# Shaping a nanobody interface against a PIN-like protein

The target, a DUF5615 family PIN-like protein from Chloroflexota: MSAPRFLFDVHLHKEAARQLRLKGIDVLHVGDIDLQDAPDSQIMAYAIQDGRAMVTCDEGYARFHYTFAEQDITHYGIVYFRMEDQCQSISIIVREIETIAKAAADAADLQDQLWRVSL

The starting binder, a nanobody of 122 residues: QVQLQESGGGLVQAGGSLRLSCAAAGRGLIIYRIGWFRQAPGKEREFVGTMNLFSGKTYYADSVKGRFIISRDNAKNTVYLQMNSLKPEDTAVYYCAANTDFDAGIEEYDYWGQGTQVTVSS

A model of the two together, with the target as the first chain:
């Protein structure tokens, strides 16, 4: 149906989001929508309502995968970068998100998935 | 801020039905659950039921299970409490409540409406 769409946590560099957009991948950064100071639950709620995979380096976001499964809440994916330093690397983020976007046939392939990115 | 307004309360004969509405207004936060509570004079506030707005799942207190139904109008962000087979003991001020945190418990709510009176006469 449609390509996966992404929402970047405050700790991911805005330049990574910009470069991915130039590659035709739909990426929002929480700073683009004034959610950079919002609680994690509100950011995650926005991601679900807007049909976006959440991209983060905060292990705390992984808990939502389990919470949503328990409560039968559909989400559109959580992509978790395990290493904090990788979260600040524009090139690593662009490469990994592009790879995920190309590997998914559509947004449904990320639905209800927790993707732990490792190098 | 989340602001909630109940409506639809009134006087009804035992065995009758009444539908309450809970409308969100002036909000800046995404609501996760809408719950219904009630409080009779001189008693503690009592949980009635709740709806998870992301899953659509509902949960009810045993005292109302099978008689009360929570539903919503997706287009209007309005949640309803349909109360059937009403009994005099259902007489109370009914409150809707909201939470915005996925980590909150099923009966934990941060935002409250002003309440609407329901009176069931025998």

The site comprised two helical stretches of the target, Ser41 to Gln49 and Arg63 to Gln71, and the loop residues Asp72 and Ile73. Numbering is sequential along each chain and follows no antibody scheme. All structures and binding effects came from computation, not experiment. Each trial was compared with the parent sequence, the best design up to that point.

## CDR1 and CDR2 at the helix around Ala45

Trial 1 combined I30L and S55Y and gave a large predicted loss. In the parent, the binder's Ile30 lay against target Ala45, Tyr46 and Gln49, its backbone hydrogen-bonded to Gln42, while binder Ser55 only grazed target residues 71 to 73. The variant could not be placed reliably. Altered branching at 30 or added bulk at 55 may have been responsible.

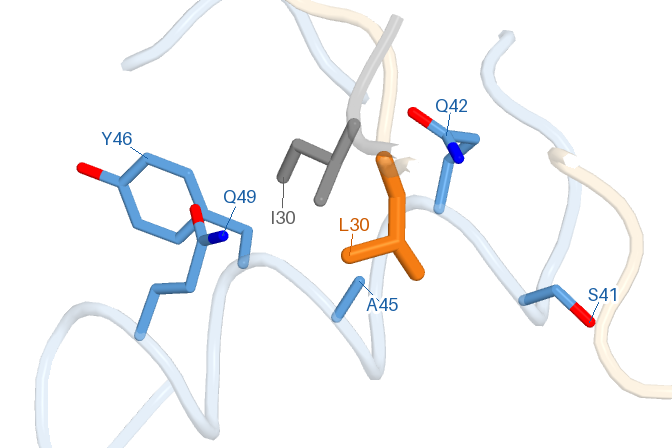
I30L near target Gln42, Ala45, Tyr46 and Gln49, overlaid on the parent's pose, with the old side chain gray, the new one orange and target residues blue. Only one of the repeated predictions is pictured each time, with dashes for its possible hydrogen bonds; some don't hold up in repeat predictions, and the text doesn't count them.

In trial 2, L29F, F54L and D101E together were predicted to be strongly deleterious. Binder Leu29 had touched target Gln42, Asp101 had hydrogen-bonded to target Ser41, and Phe54 had covered target Ala45, Ile48, Gln49 and Ile73. No dependable pose emerged. Leucine may have underfilled that largely nonpolar patch, but the three changes could not be separated.

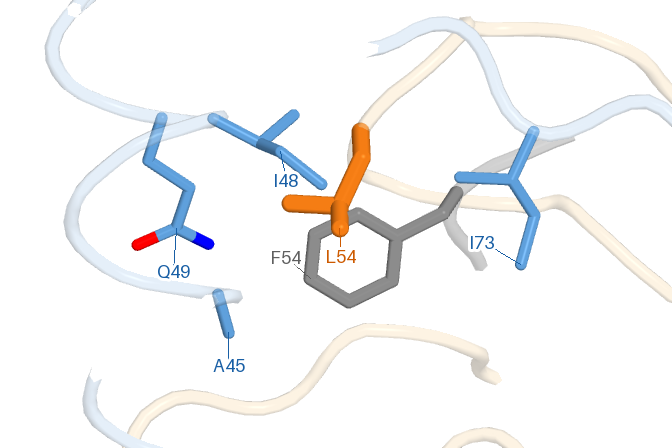
F54L beside target Ala45, Ile48, Gln49 and Ile73.

## CDR3 and its neighboring loops

Trial 3, T100V, produced a predicted gain. Both side chains left the binder's backbone hydrogen bond to target Gln42 intact, so the contacts did not explain the result. Valine replaces threonine's hydroxyl with a methyl group, which may have suited the loop's own packing. Val100 was carried forward.

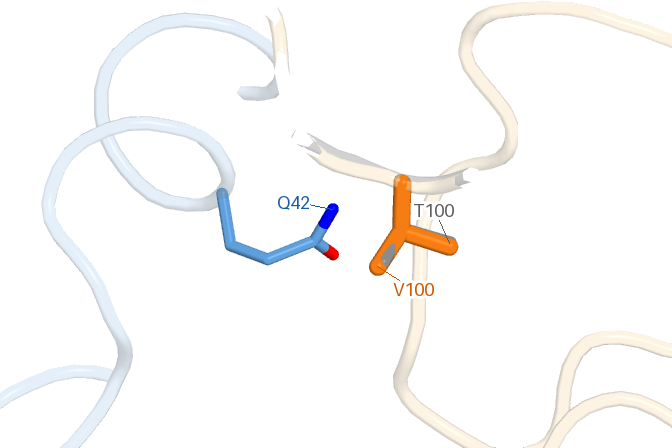
T100V beside target Gln42.

Y32F, F54P and K57R, in trial 4, brought a large predicted loss and left the pose uncertain. Phenylalanine lacked the hydroxyl with which binder Tyr32 could hydrogen-bond to target Gln71. Proline removed the ring at 54 and constrained the backbone. Arginine kept the charge of binder Lys57, which had formed a salt bridge with target Asp72, but altered its geometry. No one change could be blamed.

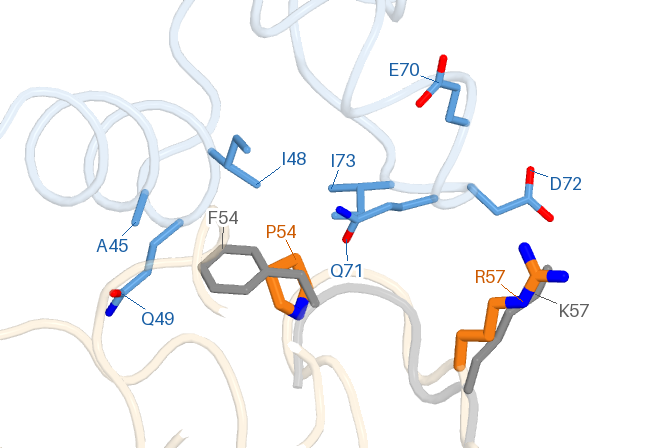
F54P and K57R near target Ala45, Ile48, Gln49, Asp72 and Ile73.

Trial 5 made the single change F102H, which was predicted to be strongly deleterious. Binder Phe102 had nestled among target Ser41, Met44, Ala45, Phe64, Phe68 and Ile73, with a backbone hydrogen bond to Ser41. With histidine, no convincing complex was found. A smaller, polar ring was probably a poor match for this hydrophobic pocket.

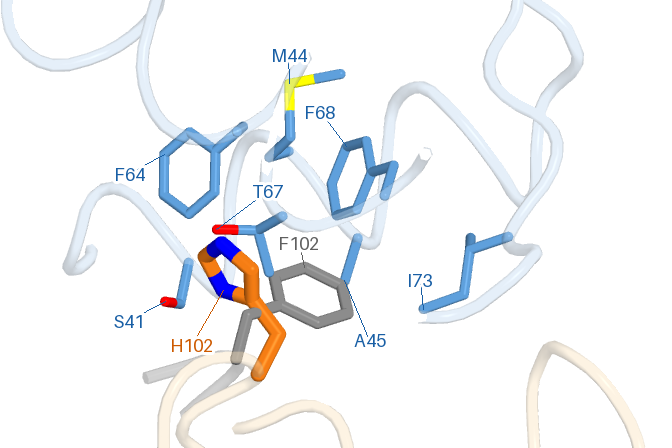
F102H among target Ser41, Met44, Ala45, Phe64, Phe68 and Ile73, overlaid on the parent's pose.

A large predicted loss followed Y32R and F102E in trial 6. The binder's position relative to the target was again unresolved. Burying a carboxylate in the pocket that held Phe102 would be costly, although replacing Tyr32, a partner of target Gln71, may also have contributed.

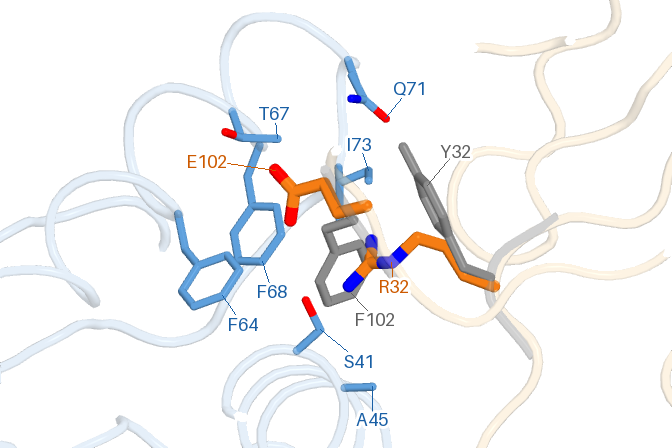
F102E and Y32R near target Ser41, Phe64, Phe68 and Gln71, overlaid on the parent's pose.

## CDR2 beside the loop at Asp72

Trial 7 paired L29F with S55P and was predicted to be deleterious. Binder Phe29 still met target Gln42, and Pro55 only brushed target Asp72 and Thr74. The differences lay elsewhere. Binder Tyr32 and Asn52 lost their hydrogen bonds to target Gln71, Tyr32 bonded instead to the backbone of target Ser41 and Ala45, and binder Phe54 left Ala45. Proline may have reshaped CDR2, though its effect was not isolated.

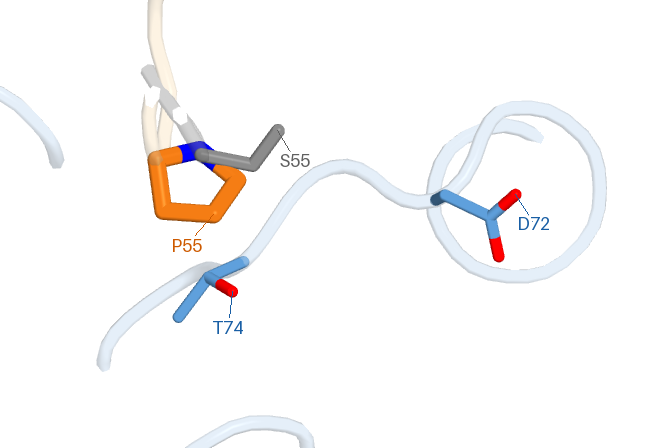
S55P near target Asp72 and Thr74, with the parent overlaid on the new pose.

S55F alone, in trial 8, caused a large predicted loss. Serine had made only glancing contact with target Gln71, Asp72 and Ile73, yet phenylalanine yielded no credible pose. Together with the tyrosine of trial 1, this suggested too little room for an aromatic ring.

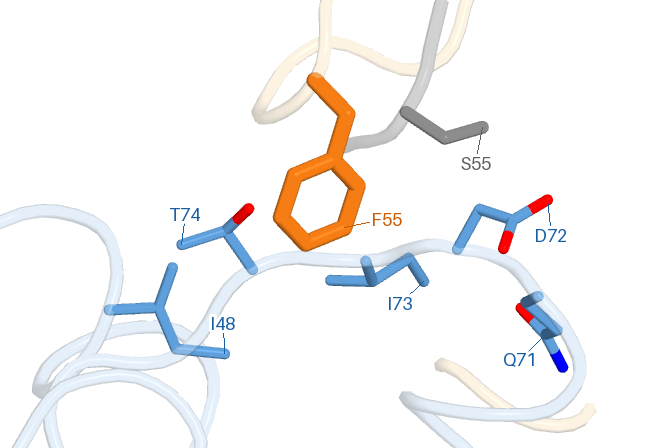
S55F near target Ile48, Gln71, Asp72, Ile73 and Thr74.

Trial 9, F54Y, was predicted to be strongly deleterious. Adding one hydroxyl to the ring that had rested on target Ala45, Ile48, Gln49 and Ile73 left the binder without a reliable placement. The hydroxyl may have been crowded, or buried without a partner. Given the earlier leucine and proline variants, the patch appeared to need both the size and the nonpolar character of phenylalanine.

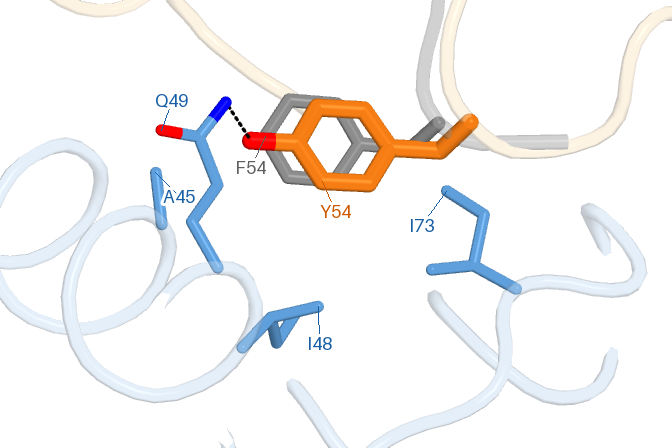
F54Y beside target Ala45, Ile48, Gln49 and Ile73.

## CDR3 at the helix bearing Arg63

Trial 10 introduced R33K, F102L and D103E, for a predicted loss. Binder Lys33 lacked arginine's hydrogen bond to target Gln71. Leu102 still touched target Phe64 and Phe68 and reached Thr67 and Gln71, but gave up Ser41, Met44, Ala45 and Ile73, apparently filling only one side of the pocket. Binder Glu103 preserved the salt bridge to target Arg63. Elsewhere, binder Asp101 lost its bond to Ser41, and Tyr32 again traded Gln71 for the backbone of Ser41 and Ala45.

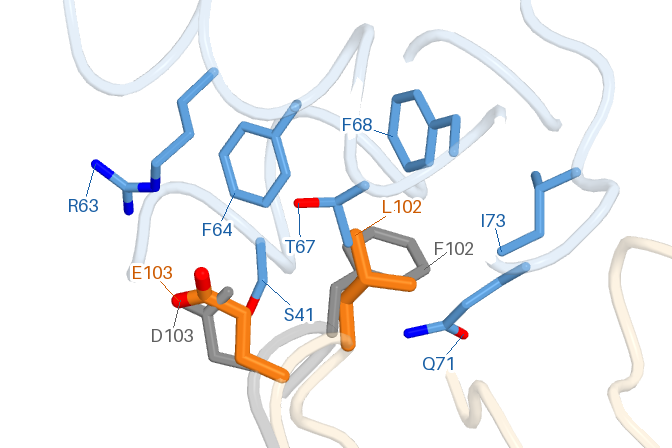
F102L and D103E near target Ser41, Arg63, Phe64, Thr67, Phe68 and Gln71.

Y32L and D103E gave a large predicted gain in trial 11. Binder Leu32 gave up the hydrogen bond to target Gln71 and made only faint contact with Ser41, Gln42 and Ala45. Glu103, one methylene longer than aspartate, kept the salt bridge to target Arg63 and also reached Phe64. Binder Ser55 now hydrogen-bonded to the backbone of Gln71 and lay against Asp72 and Ile73. The smaller residue at 32 may have let the loops settle closer, but neither change could take sole credit. Both were carried forward.

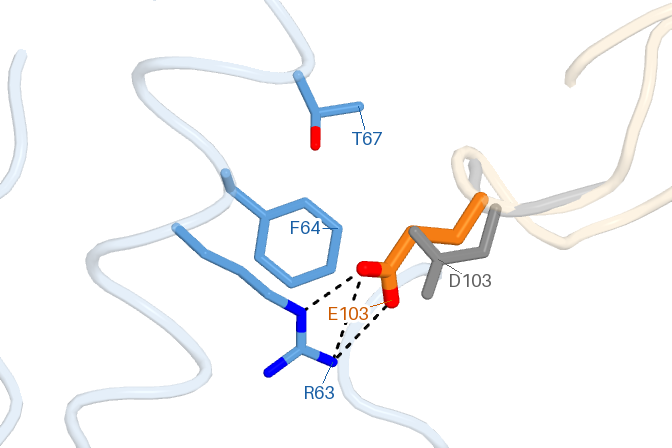
D103E beside target Arg63, Phe64 and Thr67.

In trial 12, I30T, V100N and F102Y were predicted to be strongly deleterious, and no trustworthy pose was obtained. Each change added polarity to the binder: at 30 against target Ala45 and Tyr46, at 100 near Gln42, and at 102 within the hydrophobic pocket. Any of them could have disturbed the fit.

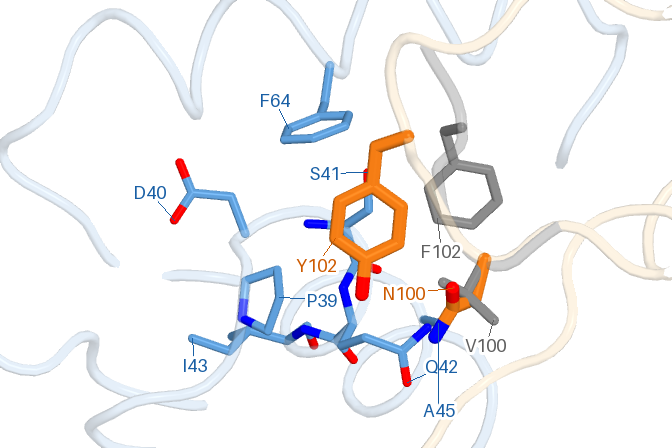
F102Y and V100N near target Ser41, Gln42, Ala45 and Phe64, overlaid on the parent's pose.

## CDR1 around Gln42

Trial 13 brought together L29P, L32I and S55N, and the set was predicted to be beneficial. Binder Pro29 retained contact with target Gln42, which Ile32 only skimmed. Asn55 kept the hydrogen bond to the backbone of target Gln71 and the contact with Ile73, but no longer lay against Asp72. These contacts offered no clear explanation, though proline may have stiffened CDR1 in a useful shape. All three changes entered the parent sequence.

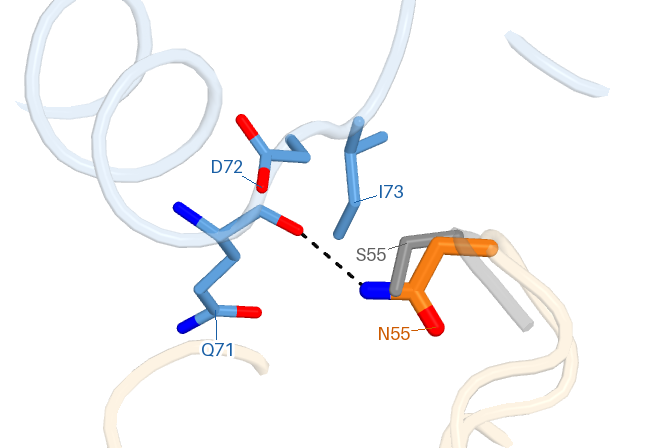
S55N beside target Gln71, Asp72 and Ile73.

The outcome of trial 14, I30M, was a predicted loss. Binder Met30 kept the backbone bond to target Gln42 and contact with Ala45 and Gln49, but lost Tyr46. Binder Phe54 also lost contact with Gln49. Flexible, unbranched methionine probably fitted this helix face less snugly than isoleucine.

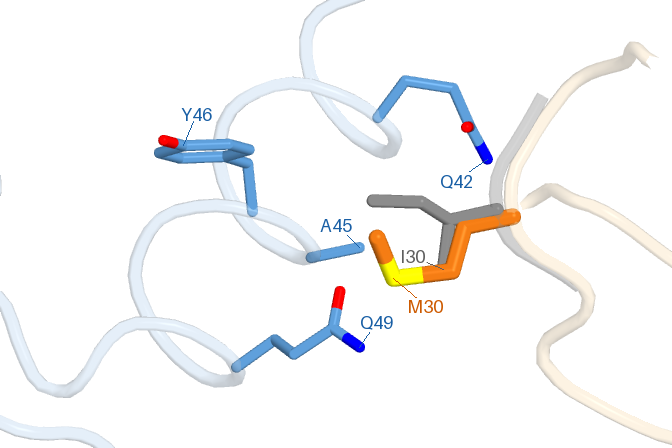
I30M beside target Gln42, Ala45, Tyr46 and Gln49.

Trial 15, I30R, was predicted to be strongly deleterious. Binder Arg30 kept all of isoleucine's target partners and added a hydrogen bond to Gln49, while binder Glu103 lost its close packing with target Arg63. The contacts hardly accounted for so large an effect. The cost of partly burying a long, charged side chain may have outweighed the new bond.

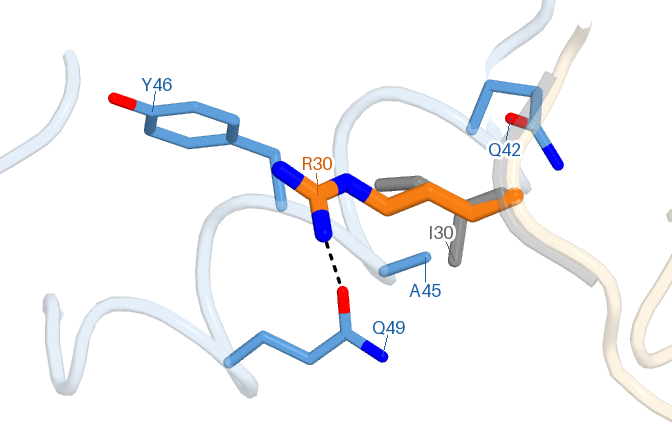
I30R beside target Gln42, Ala45, Tyr46 and Gln49.

## What the target wants from a binder

The best design was that of trial 13: QVQLQESGGGLVQAGGSLRLSCAAAGRGPIIIRIGWFRQAPGKEREFVGTMNLFNGKTYYADSVKGRFIISRDNAKNTVYLQMNSLKPEDTAVYYCAANVDFEAGIEEYDYWGQGTQVTVSS

It carried L29P, Y32I, S55N, T100V and D103E relative to the start. Together these gave a large predicted gain and a confidently modelled interface.

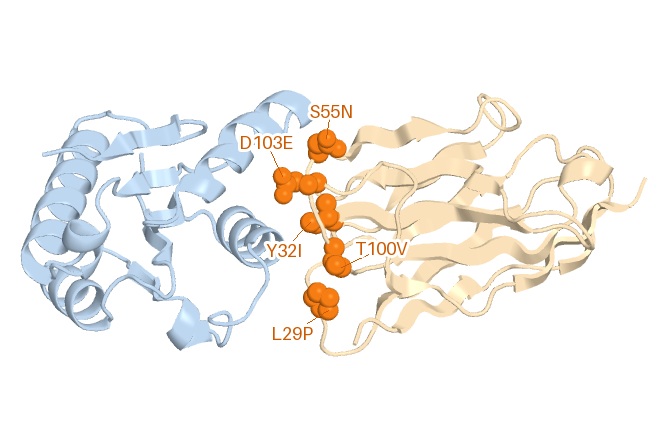
The whole final complex, with the target pale blue, the binder pale orange and side chains that differ from the start as orange spheres.

The predictions favored three nonpolar anchors on the binder: Phe102 in the pocket lined by target Met44, Phe64, Phe68 and Ile73; Phe54 against target Ala45, Ile48 and Ile73; and Ile30 against target Ala45, Tyr46 and Gln49. Every variant that replaced one of them fared worse, including single changes at each position.

Around these anchors, the favored design paired binder Glu103 with target Arg63, Lys57 with target Asp72, and Asp101 with target Ser41. A small polar residue at binder position 55 bonded to the backbone of target Gln71. Valine was preferred to threonine at 100, while proline at 29 and an aliphatic residue at 32 were supported only in combination with other changes. The predictions argued against aromatic bulk at 55, polar or charged groups at the anchors, and trading a close nonpolar fit for an extra hydrogen bond.